Designing a minibinder against chitin deacetylase

The target is chitin deacetylase from Micrococcales: MLLSSENVDAIQNCLGVAVIHPGEPATPEMVHKTSEVMYVSRGQGRLESGSESHEFSEGDALYIPAGKAHSLVNTGSTPLVSVYSFPLPYRPPTTVAEGSRA

The starting binder is: SNRLRIVGIDEKGRTFEAFLEGNELTVGNRTVTVPYNKQALLERLRKENPAEFFQELQALAERIMAILAEIEAEAHH

Here is the predicted structure of the unmutated complex.
């Protein structure tokens, strides 16, 4: 985790970087107790939630509300690099939804 | 690009996209003026202030969610 309240006074959110390489399977469906925002710094992918999906690419922002199961997949031939943030001074525990594998 | 695309999941579990261009936020067929624009948001990243960028992005996303909720309420009544 790149920035948190443990590192800087008065920070009310945390940041991190996620990298998904080409050919990796989609992440397991994940659920967080808070919302999450992301910024896609490189590459392209797809945001999946249940039977819903939407493509995204470099320069897009992503938003996942609290409690919504989601997964990400790299749809390109280069690494998918995103910066994520939670509105907490630490990263909330991640819950993997049971039966999320397709 | 002049615009920022926001892709997300709404409260009904559906995916959505919204666009910020200038100070105008477009969600579905609605366009509203917001106190955010793409240039100012990205300037925070360039000046090594990513916490403020993501805080403002969170606020923008919450505005989008409110608009989507209004659209859903009107579609059912």
């Amino acid at each position: 985790m790149l920035l948190s309240s443990e590192n800087v006074d008065a920070i009310q959110n945390c940041l991190g970087v996620a990298v998904i390489h080409p050919g990796e399977p989609a992440t397991p469906e994940m659920v967080h107790k808070t919302s999450e925002v992301m910024y896609v710094s490189r590459g392209q992918g797809r945001l999946e939630s249940g039977s819903e999906s939407h493509e995204f690419s470099e320069g897009d922002a992503l938003y996942i509300p609290a409690g919504k199961a989601h997964s990400l997949v790299n749809t390109g031939s280069t690494p998918l690099v995103s910066v994520y943030s939670f509105p907490l001074p630490y990263r909330p525990p991640t819950t993997v939804a049971e039966g999320s594998r397709a | 690009s002049n615009r920022l695309r926001i892709v997300g999941i709404d409260e009904k579990g559906r995916t959505f996209e919204a666009f910020l261009e200038g100070n105008e936020l477009t969600v579905g067929n609605r366009t509203v003026t917001v106190p955010y624009n793409k240039q100012a948001l990205l300037e925070r990243l360039r000046k090594e202030n990513p916490a403020e960028f993501f805080q403002e992005l969170q606020a923008l996303a919450e505005r989008i969610m409110a608009i989507l909720a209004e659209i859903e309420a009107e579609a059912h009544h």

Every structure and binding outcome here is a computed prediction, not a measurement.

1. Q: Briefly, what do the binder swaps A51V and F53Q do to binding? A: They greatly impair predicted binding. In the binder's second helix, V51 fits more closely against target I11, N13 and L15, but Q53 gives up the phenylalanine's contact with target Y39, and binder L45 leaves Y39 too. Losing that aromatic packing is a plausible cause. The starting binder remains the working design.

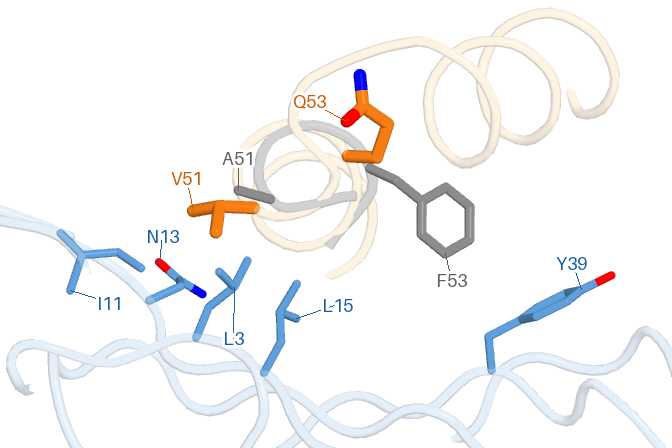
A51V and F53Q near target I11, N13, L15 and Y39, with old side chains gray, new ones orange and target residues blue. Dashes in these pictures mark polar contacts in a single prediction; the discussion ignores those that don't recur across predictions.

2. Q: In your view, do V7A, I9L and E17D make the binder stick better? A: No, predicted binding stays roughly where it was. On the first strand, A7 loses its packing with target H54 and L62, while L9 keeps target L47 and S49 but releases I64, P65 and K68. Backbone hydrogen bonds to target A61 and Y63 survive, and second-strand D17 still bonds to H54, which may explain the tolerance. The swaps are not kept.

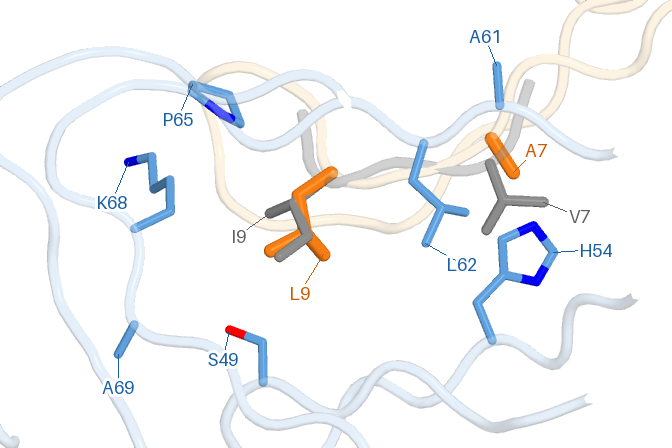
I9L and V7A beside target S49, H54, L62, P65 and K68.

3. Q: In what direction, if any, would P50I, E52Q and A61G move binding? A: Upward, in the prediction. All lie in the second helix. I50 meets target L15 as the proline did, position 52 has no lasting contact either way, and G61 loses most of the alanine's contact with target Y63. These contacts do not explain the gain. This mutant becomes the working design.

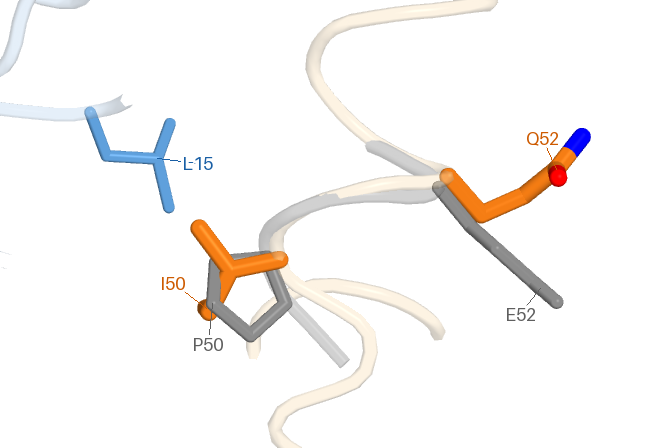
P50I and E52Q with target L15.

4. Q: Might Q39H and L41E make this a weaker binder? A: Not weaker; it is predicted to be stronger, in fact. Neither first-helix position holds a contact with the target before or after. Nearby, binder R46 takes over from L45 against target Y39, so the effect may be indirect, through how the helix sits. Both swaps join the working design.

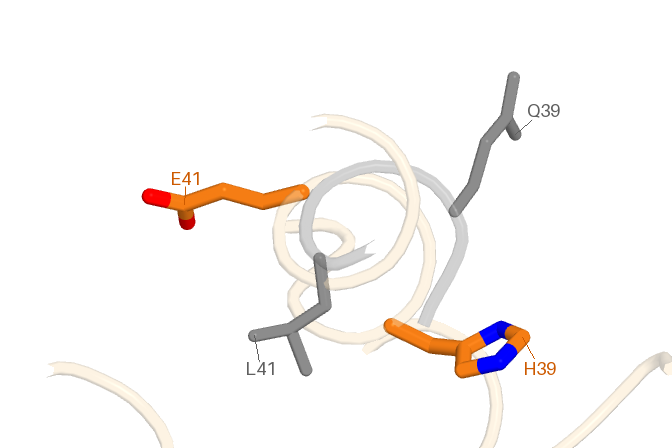
Q39H and L41E, with the old binder laid onto the new pose and no target residue near enough to draw.

5. Q: If the binder carried I6R and E17K, would binding get stronger? A: No, it is expected to weaken instead. R6 still rests on target A61, and K17 stays against target H54 but loses the glutamate's hydrogen bond. Binder V7 also leaves target L62. Added positive charge may suit these strands poorly, though neither swap is tested alone. Both are dropped.

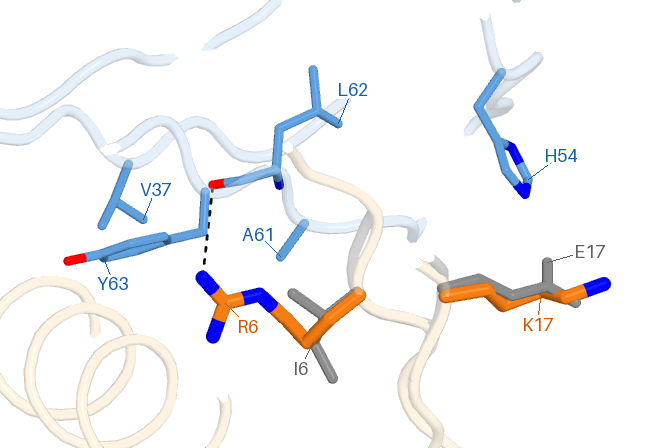
I6R and E17K near target H54, A61 and L62.

6. Q: Do E11N, E17A and Q58H reduce affinity? A: No, they leave predicted affinity as is. Loop residue N11 keeps the backbone hydrogen bond to target K68. A17 touches target H54 without bonding to it, while H58, in the second helix, retains target S35 and P87, adds E36, V37 and F86, and bonds to the S85 backbone. Gains may offset the loss, or neither may matter much. The working design is unchanged.

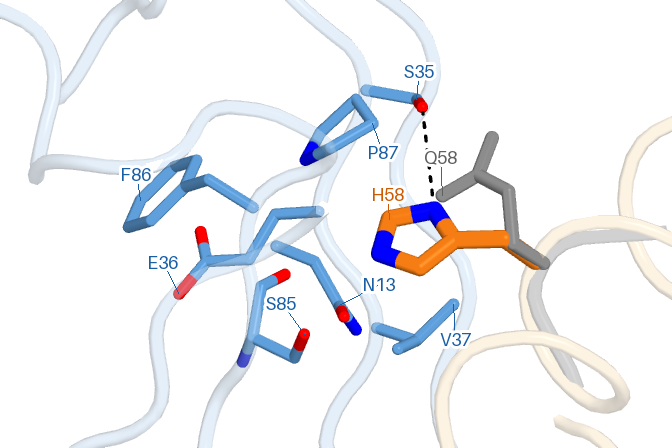
Q58H among target S35, E36, V37, S85, F86 and P87.

7. Q: In short, how do V7T, G8A and Q55F affect binding? A: They sharply impair modelled binding. T7 adds a hydrogen bond to target H54, A8 only grazes target Y63, and F55 trades a hydrogen bond with target N13 for packing against Q12. Binder R14 and T15 lose contacts with target E52 and S53, respectively. The second strand may be displaced, but no single swap can be blamed. None is kept.

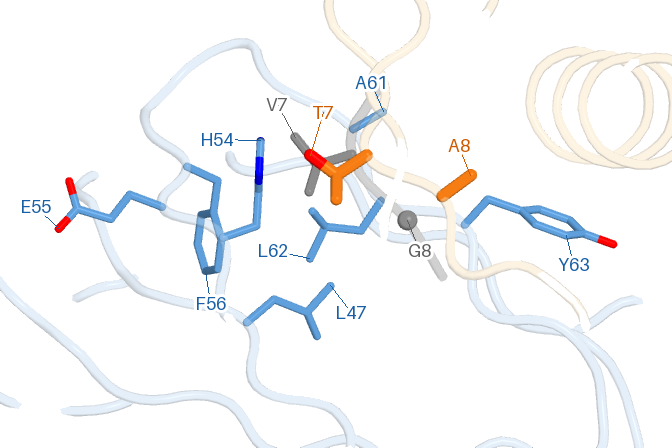
V7T and G8A beside target L47, H54, L62 and Y63.

8. Q: Would you say R5Q and I6V help the binder stick? A: No, computed binding stays about level. On the first strand, Q5 replaces the salt bridge to target D60 with a hydrogen bond and preserves the backbone bond to target A61, against which V6 packs as the isoleucine did. A neutral polar partner seems enough for D60. The working design keeps R5 and I6.

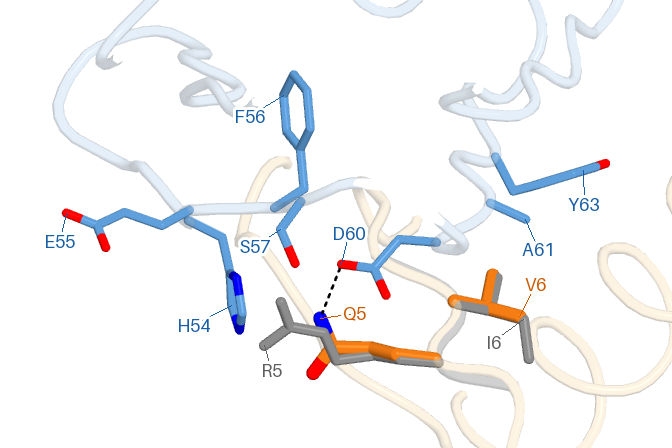
R5Q and I6V with target D60, A61 and their neighbors.

9. Q: Which way, if any, would L4V and F54N move binding? A: Downward, by prediction. Position 4 is marginal to the interface with either residue. F54, however, reaches from the second helix into a largely hydrophobic patch of target L15, V37, M38, Y39, V83 and S85. The smaller, polar asparagine loses M38, Y39 and V83, which probably accounts for the decline. The mutant is set aside.

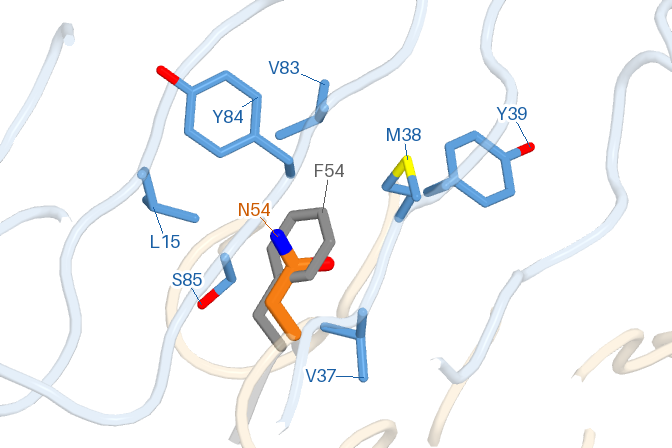
F54N facing target L15, V37, M38, Y39, V83 and S85.

10. Q: Could you tell me whether I9A and G61L make a weaker binder? A: Yes, a far weaker one in the model. A9 keeps its backbone bond to target Y63 but cannot reach L47, S49, I64 or K68, and binder E11 loses its bond to K68. L61 gains packing with target V37 and Y63. A gap at position 9, crowding at 61, or both could be responsible. Neither swap is kept.

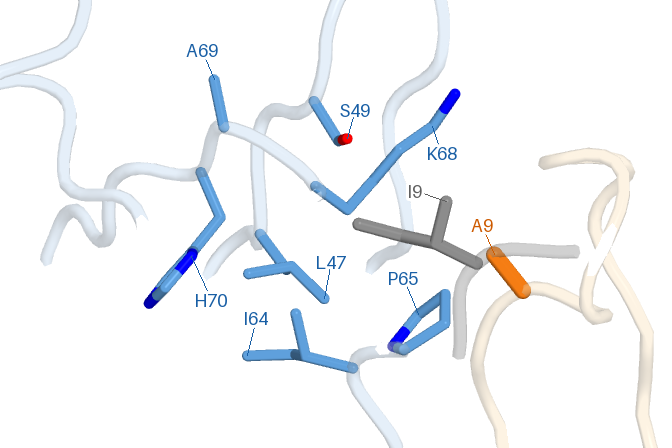
I9A among target L47, S49, I64 and K68.

11. Q: With Q58M and M65V, would binding get stronger? A: No, it is predicted to stay about the same. M58 gives up the hydrogen bond to target S35 but lies across S35, E36, V37, Y63 and P87. Farther along the helix, the shorter V65 holds target Y63 and loses P65. Broader packing may make up for these losses. The working design stands.

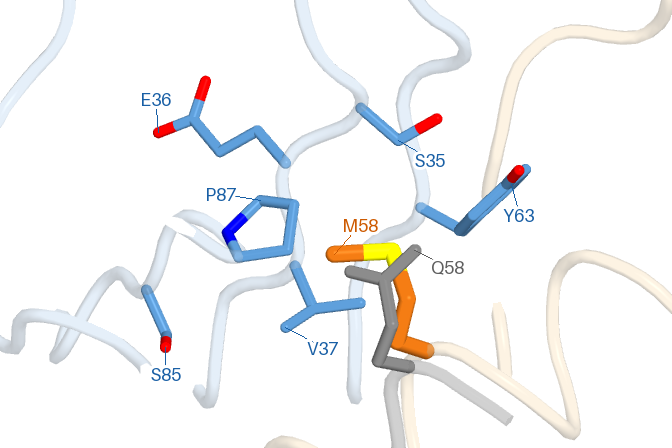
Q58M near target S35, E36, V37, Y63 and P87.

12. Q: Do E62R and H76E lower the binder's affinity? A: No, computed affinity is essentially unchanged. Position 62 merely brushes target Y63 with either charge, and position 76, at the end of the second helix, has no lasting target contact. Both seem too peripheral for charge to matter much. The swaps are not carried forward.

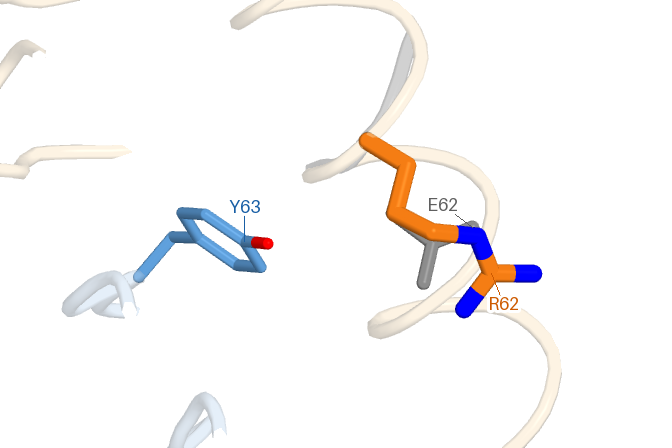
E62R beside target Y63.

13. Q: Briefly, Q55I with G61A, and binding? A: No appreciable predicted effect. I55 exchanges the hydrogen bond to target N13 for packing against Q12 and N13. A61 restores contact with target Y63, while binder I6 and M65 lose target A61 and P65, respectively. These modest trades appear to balance, and the working design stays as it is.

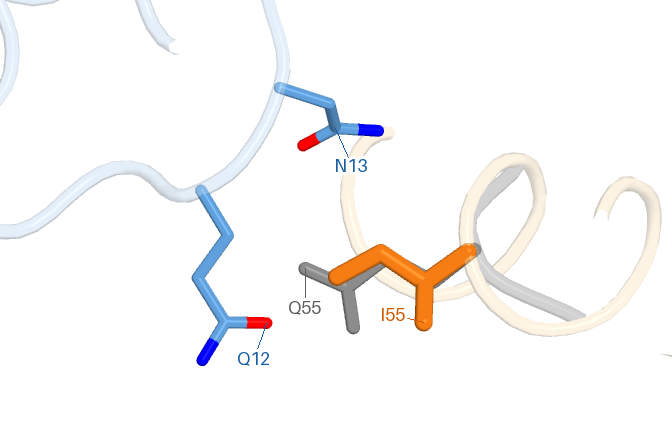
Q55I with target Q12 and N13.

14. Q: I would appreciate your view: do E11Q, A51Y and Q58M make the binder stick better? A: No, modelled binding remains roughly where it was. Q11 keeps the bond to target K68, as befits a backbone interaction. Y51 settles against target I11, N13 and L15 and adds a backbone bond to N13, while M58 again trades a hydrogen bond for wider packing. The extra contact brings no evident benefit, and the swaps are not kept.

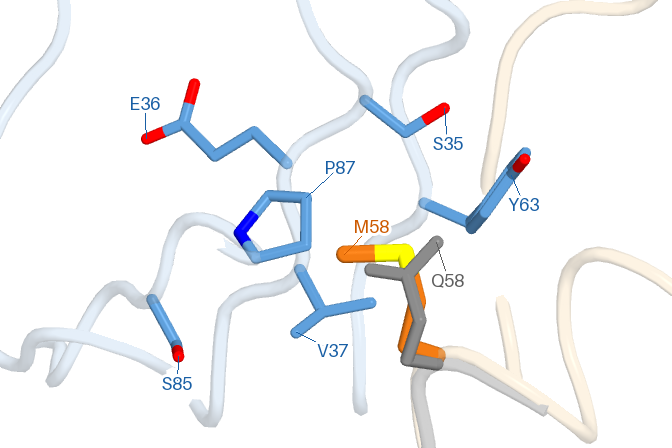
Q58M alongside target S35, E36, V37, Y63 and P87.

15. Q: In what direction, if any, would K38L and A51V shift binding? A: Neither; predicted binding stays put. First-helix position 38 makes no stable target contact, and V51 only skims target L3, N13 and L15. Since A51V is tolerated here, F53Q is the likelier cause of the first mutant's decline, although the surrounding sequence differs. The working design is retained.

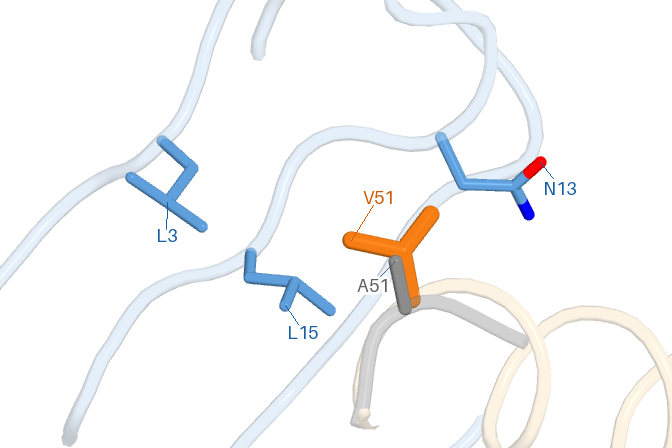
A51V near target L3, N13 and L15.

16. Q: I wonder, do F53Q, E62I and M65F make this a weaker binder? A: Yes, it is predicted to be far weaker. In the working design, F53 lies against target Y39, E62 grazes target Y63, and M65 covers target Y63 and P65. The mutant cannot be placed reliably on the target, so its contacts are unknown. F53Q is again a suspect, but the other swaps may contribute. All are discarded.

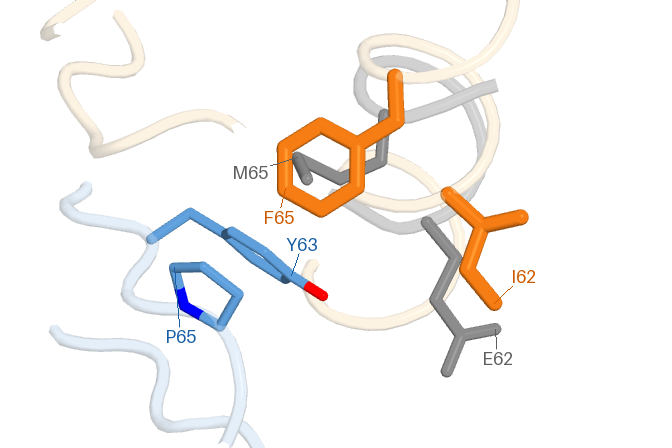
M65F and E62I with target Y63 and P65.

17. Q: If the binder carried A51L and F53V, would it bind more strongly? A: No, its computed binding would weaken greatly. L51 gains packing with target L3, I11 and L15, but V53 no longer reaches target Y39, and binder R46 loses Y39 as well. This suggests that a small hydrophobic side chain cannot stand in for the ring at position 53. The working design keeps A51 and F53.

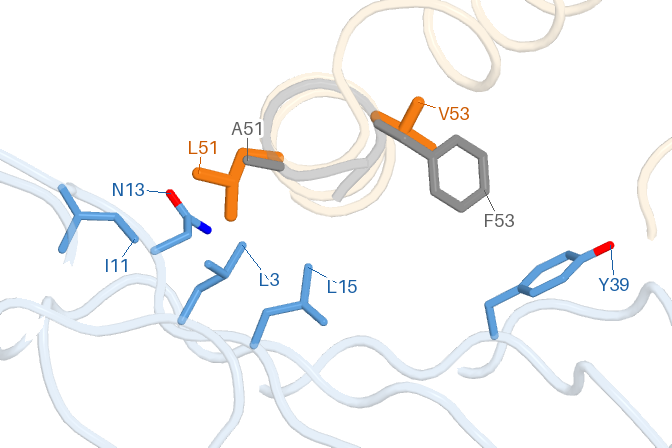
A51L and F53V near target L3, I11, L15 and Y39.

18. Q: Do R46F, F54V and L57S reduce affinity? A: Yes, they reduce predicted affinity steeply. F46 still meets target Y39, but V54 touches only target N13 and S85, abandoning the hydrophobic residues that the phenylalanine covered. S57 keeps target V37 but loses A61, and binder F53 comes off Y39. Thinning the second helix's nonpolar face is the likely cause. The swaps are dropped.

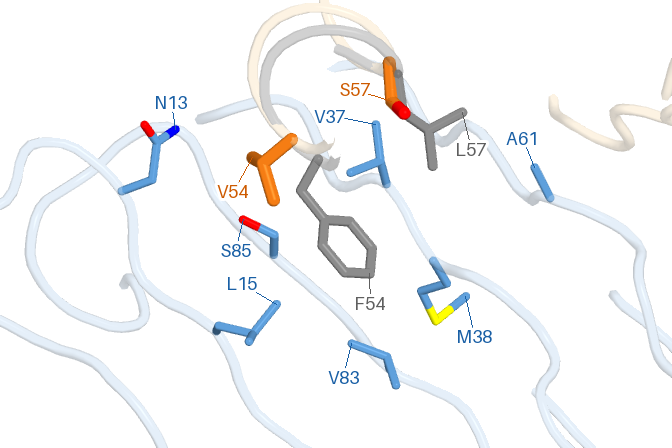
F54V and L57S facing target N13, L15, V37, M38, A61, V83 and S85.

19. Q: In brief, what do R5F, T15V and L57Y do to binding? A: They severely impair it in the prediction. F5 keeps its backbone bond to target A61 but loses the salt bridge and packing with D60. V15 stays against target E52, S53 and H54, losing a bond to the S53 backbone and gaining a backbone bond to E52. The bulkier Y57 adds bonds to the backbones of target M38 and L62. Leaving D60 unpartnered or crowding position 57 may outweigh the gains, but the effects cannot be separated. None is kept.

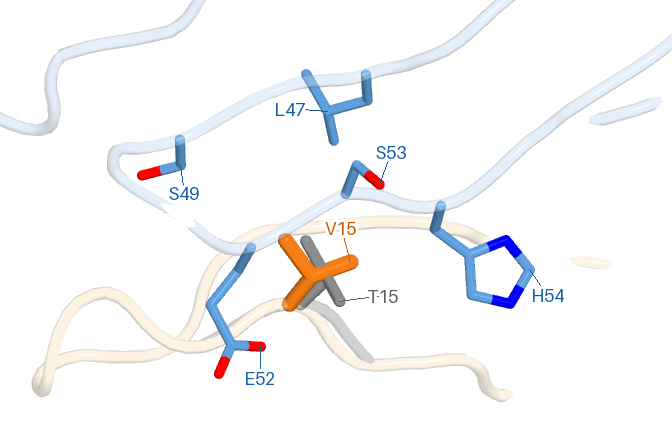
T15V beside target E52, S53 and H54.

The best design overall carries Q39H, L41E, P50I, E52Q and A61G, and is predicted to bind far better than the starting binder: SNRLRIVGIDEKGRTFEAFLEGNELTVGNRTVTVPYNKHAELERLRKENIAQFFQELQALGERIMAILAEIEAEAHH

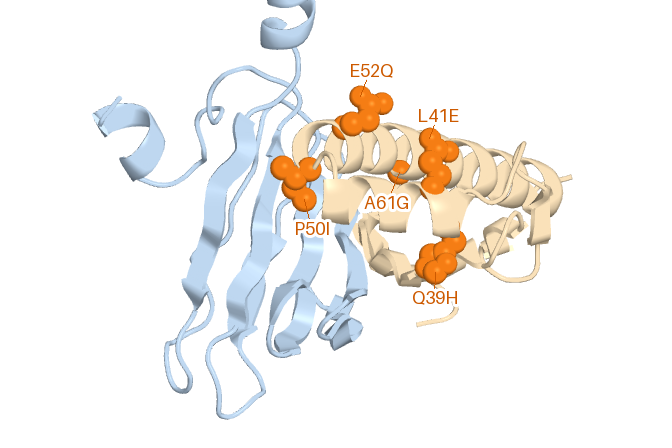
The final complex, with the target pale blue, the binder pale orange and side chains that differ from the start as orange spheres.

The predictions favor a binder that pairs a strand with the backbone of target A61 and Y63 and lays a hydrophobic helix face beside it. On that helix, they favor aromatic F53 against target Y39, aromatic F54 in the patch around target L15, V37, M38 and V83, and a medium aliphatic residue such as L57 against target V37 and A61. Every mutant that alters one of these fares worse, although each carries other swaps too.

On the strands, the models favor a sizeable aliphatic side chain at binder position 9, isoleucine or leucine, to reach target L47 and S49, and a polar partner for target D60 at position 5, arginine or glutamine. Binder positions 11, 51, 55, 58 and 62 accept some variety, but extra contact there brings no predicted gain. The improvements come from grouped swaps at or beyond the edge of the interface, for reasons the contacts leave unclear.

The predictions argue against small or polar replacements for binder F53 and F54. More tentatively, they disfavor alanine at position 9 together with leucine at 61, serine or tyrosine at 57, positive charges at both 6 and 17, and the combination of V7T, G8A and Q55F.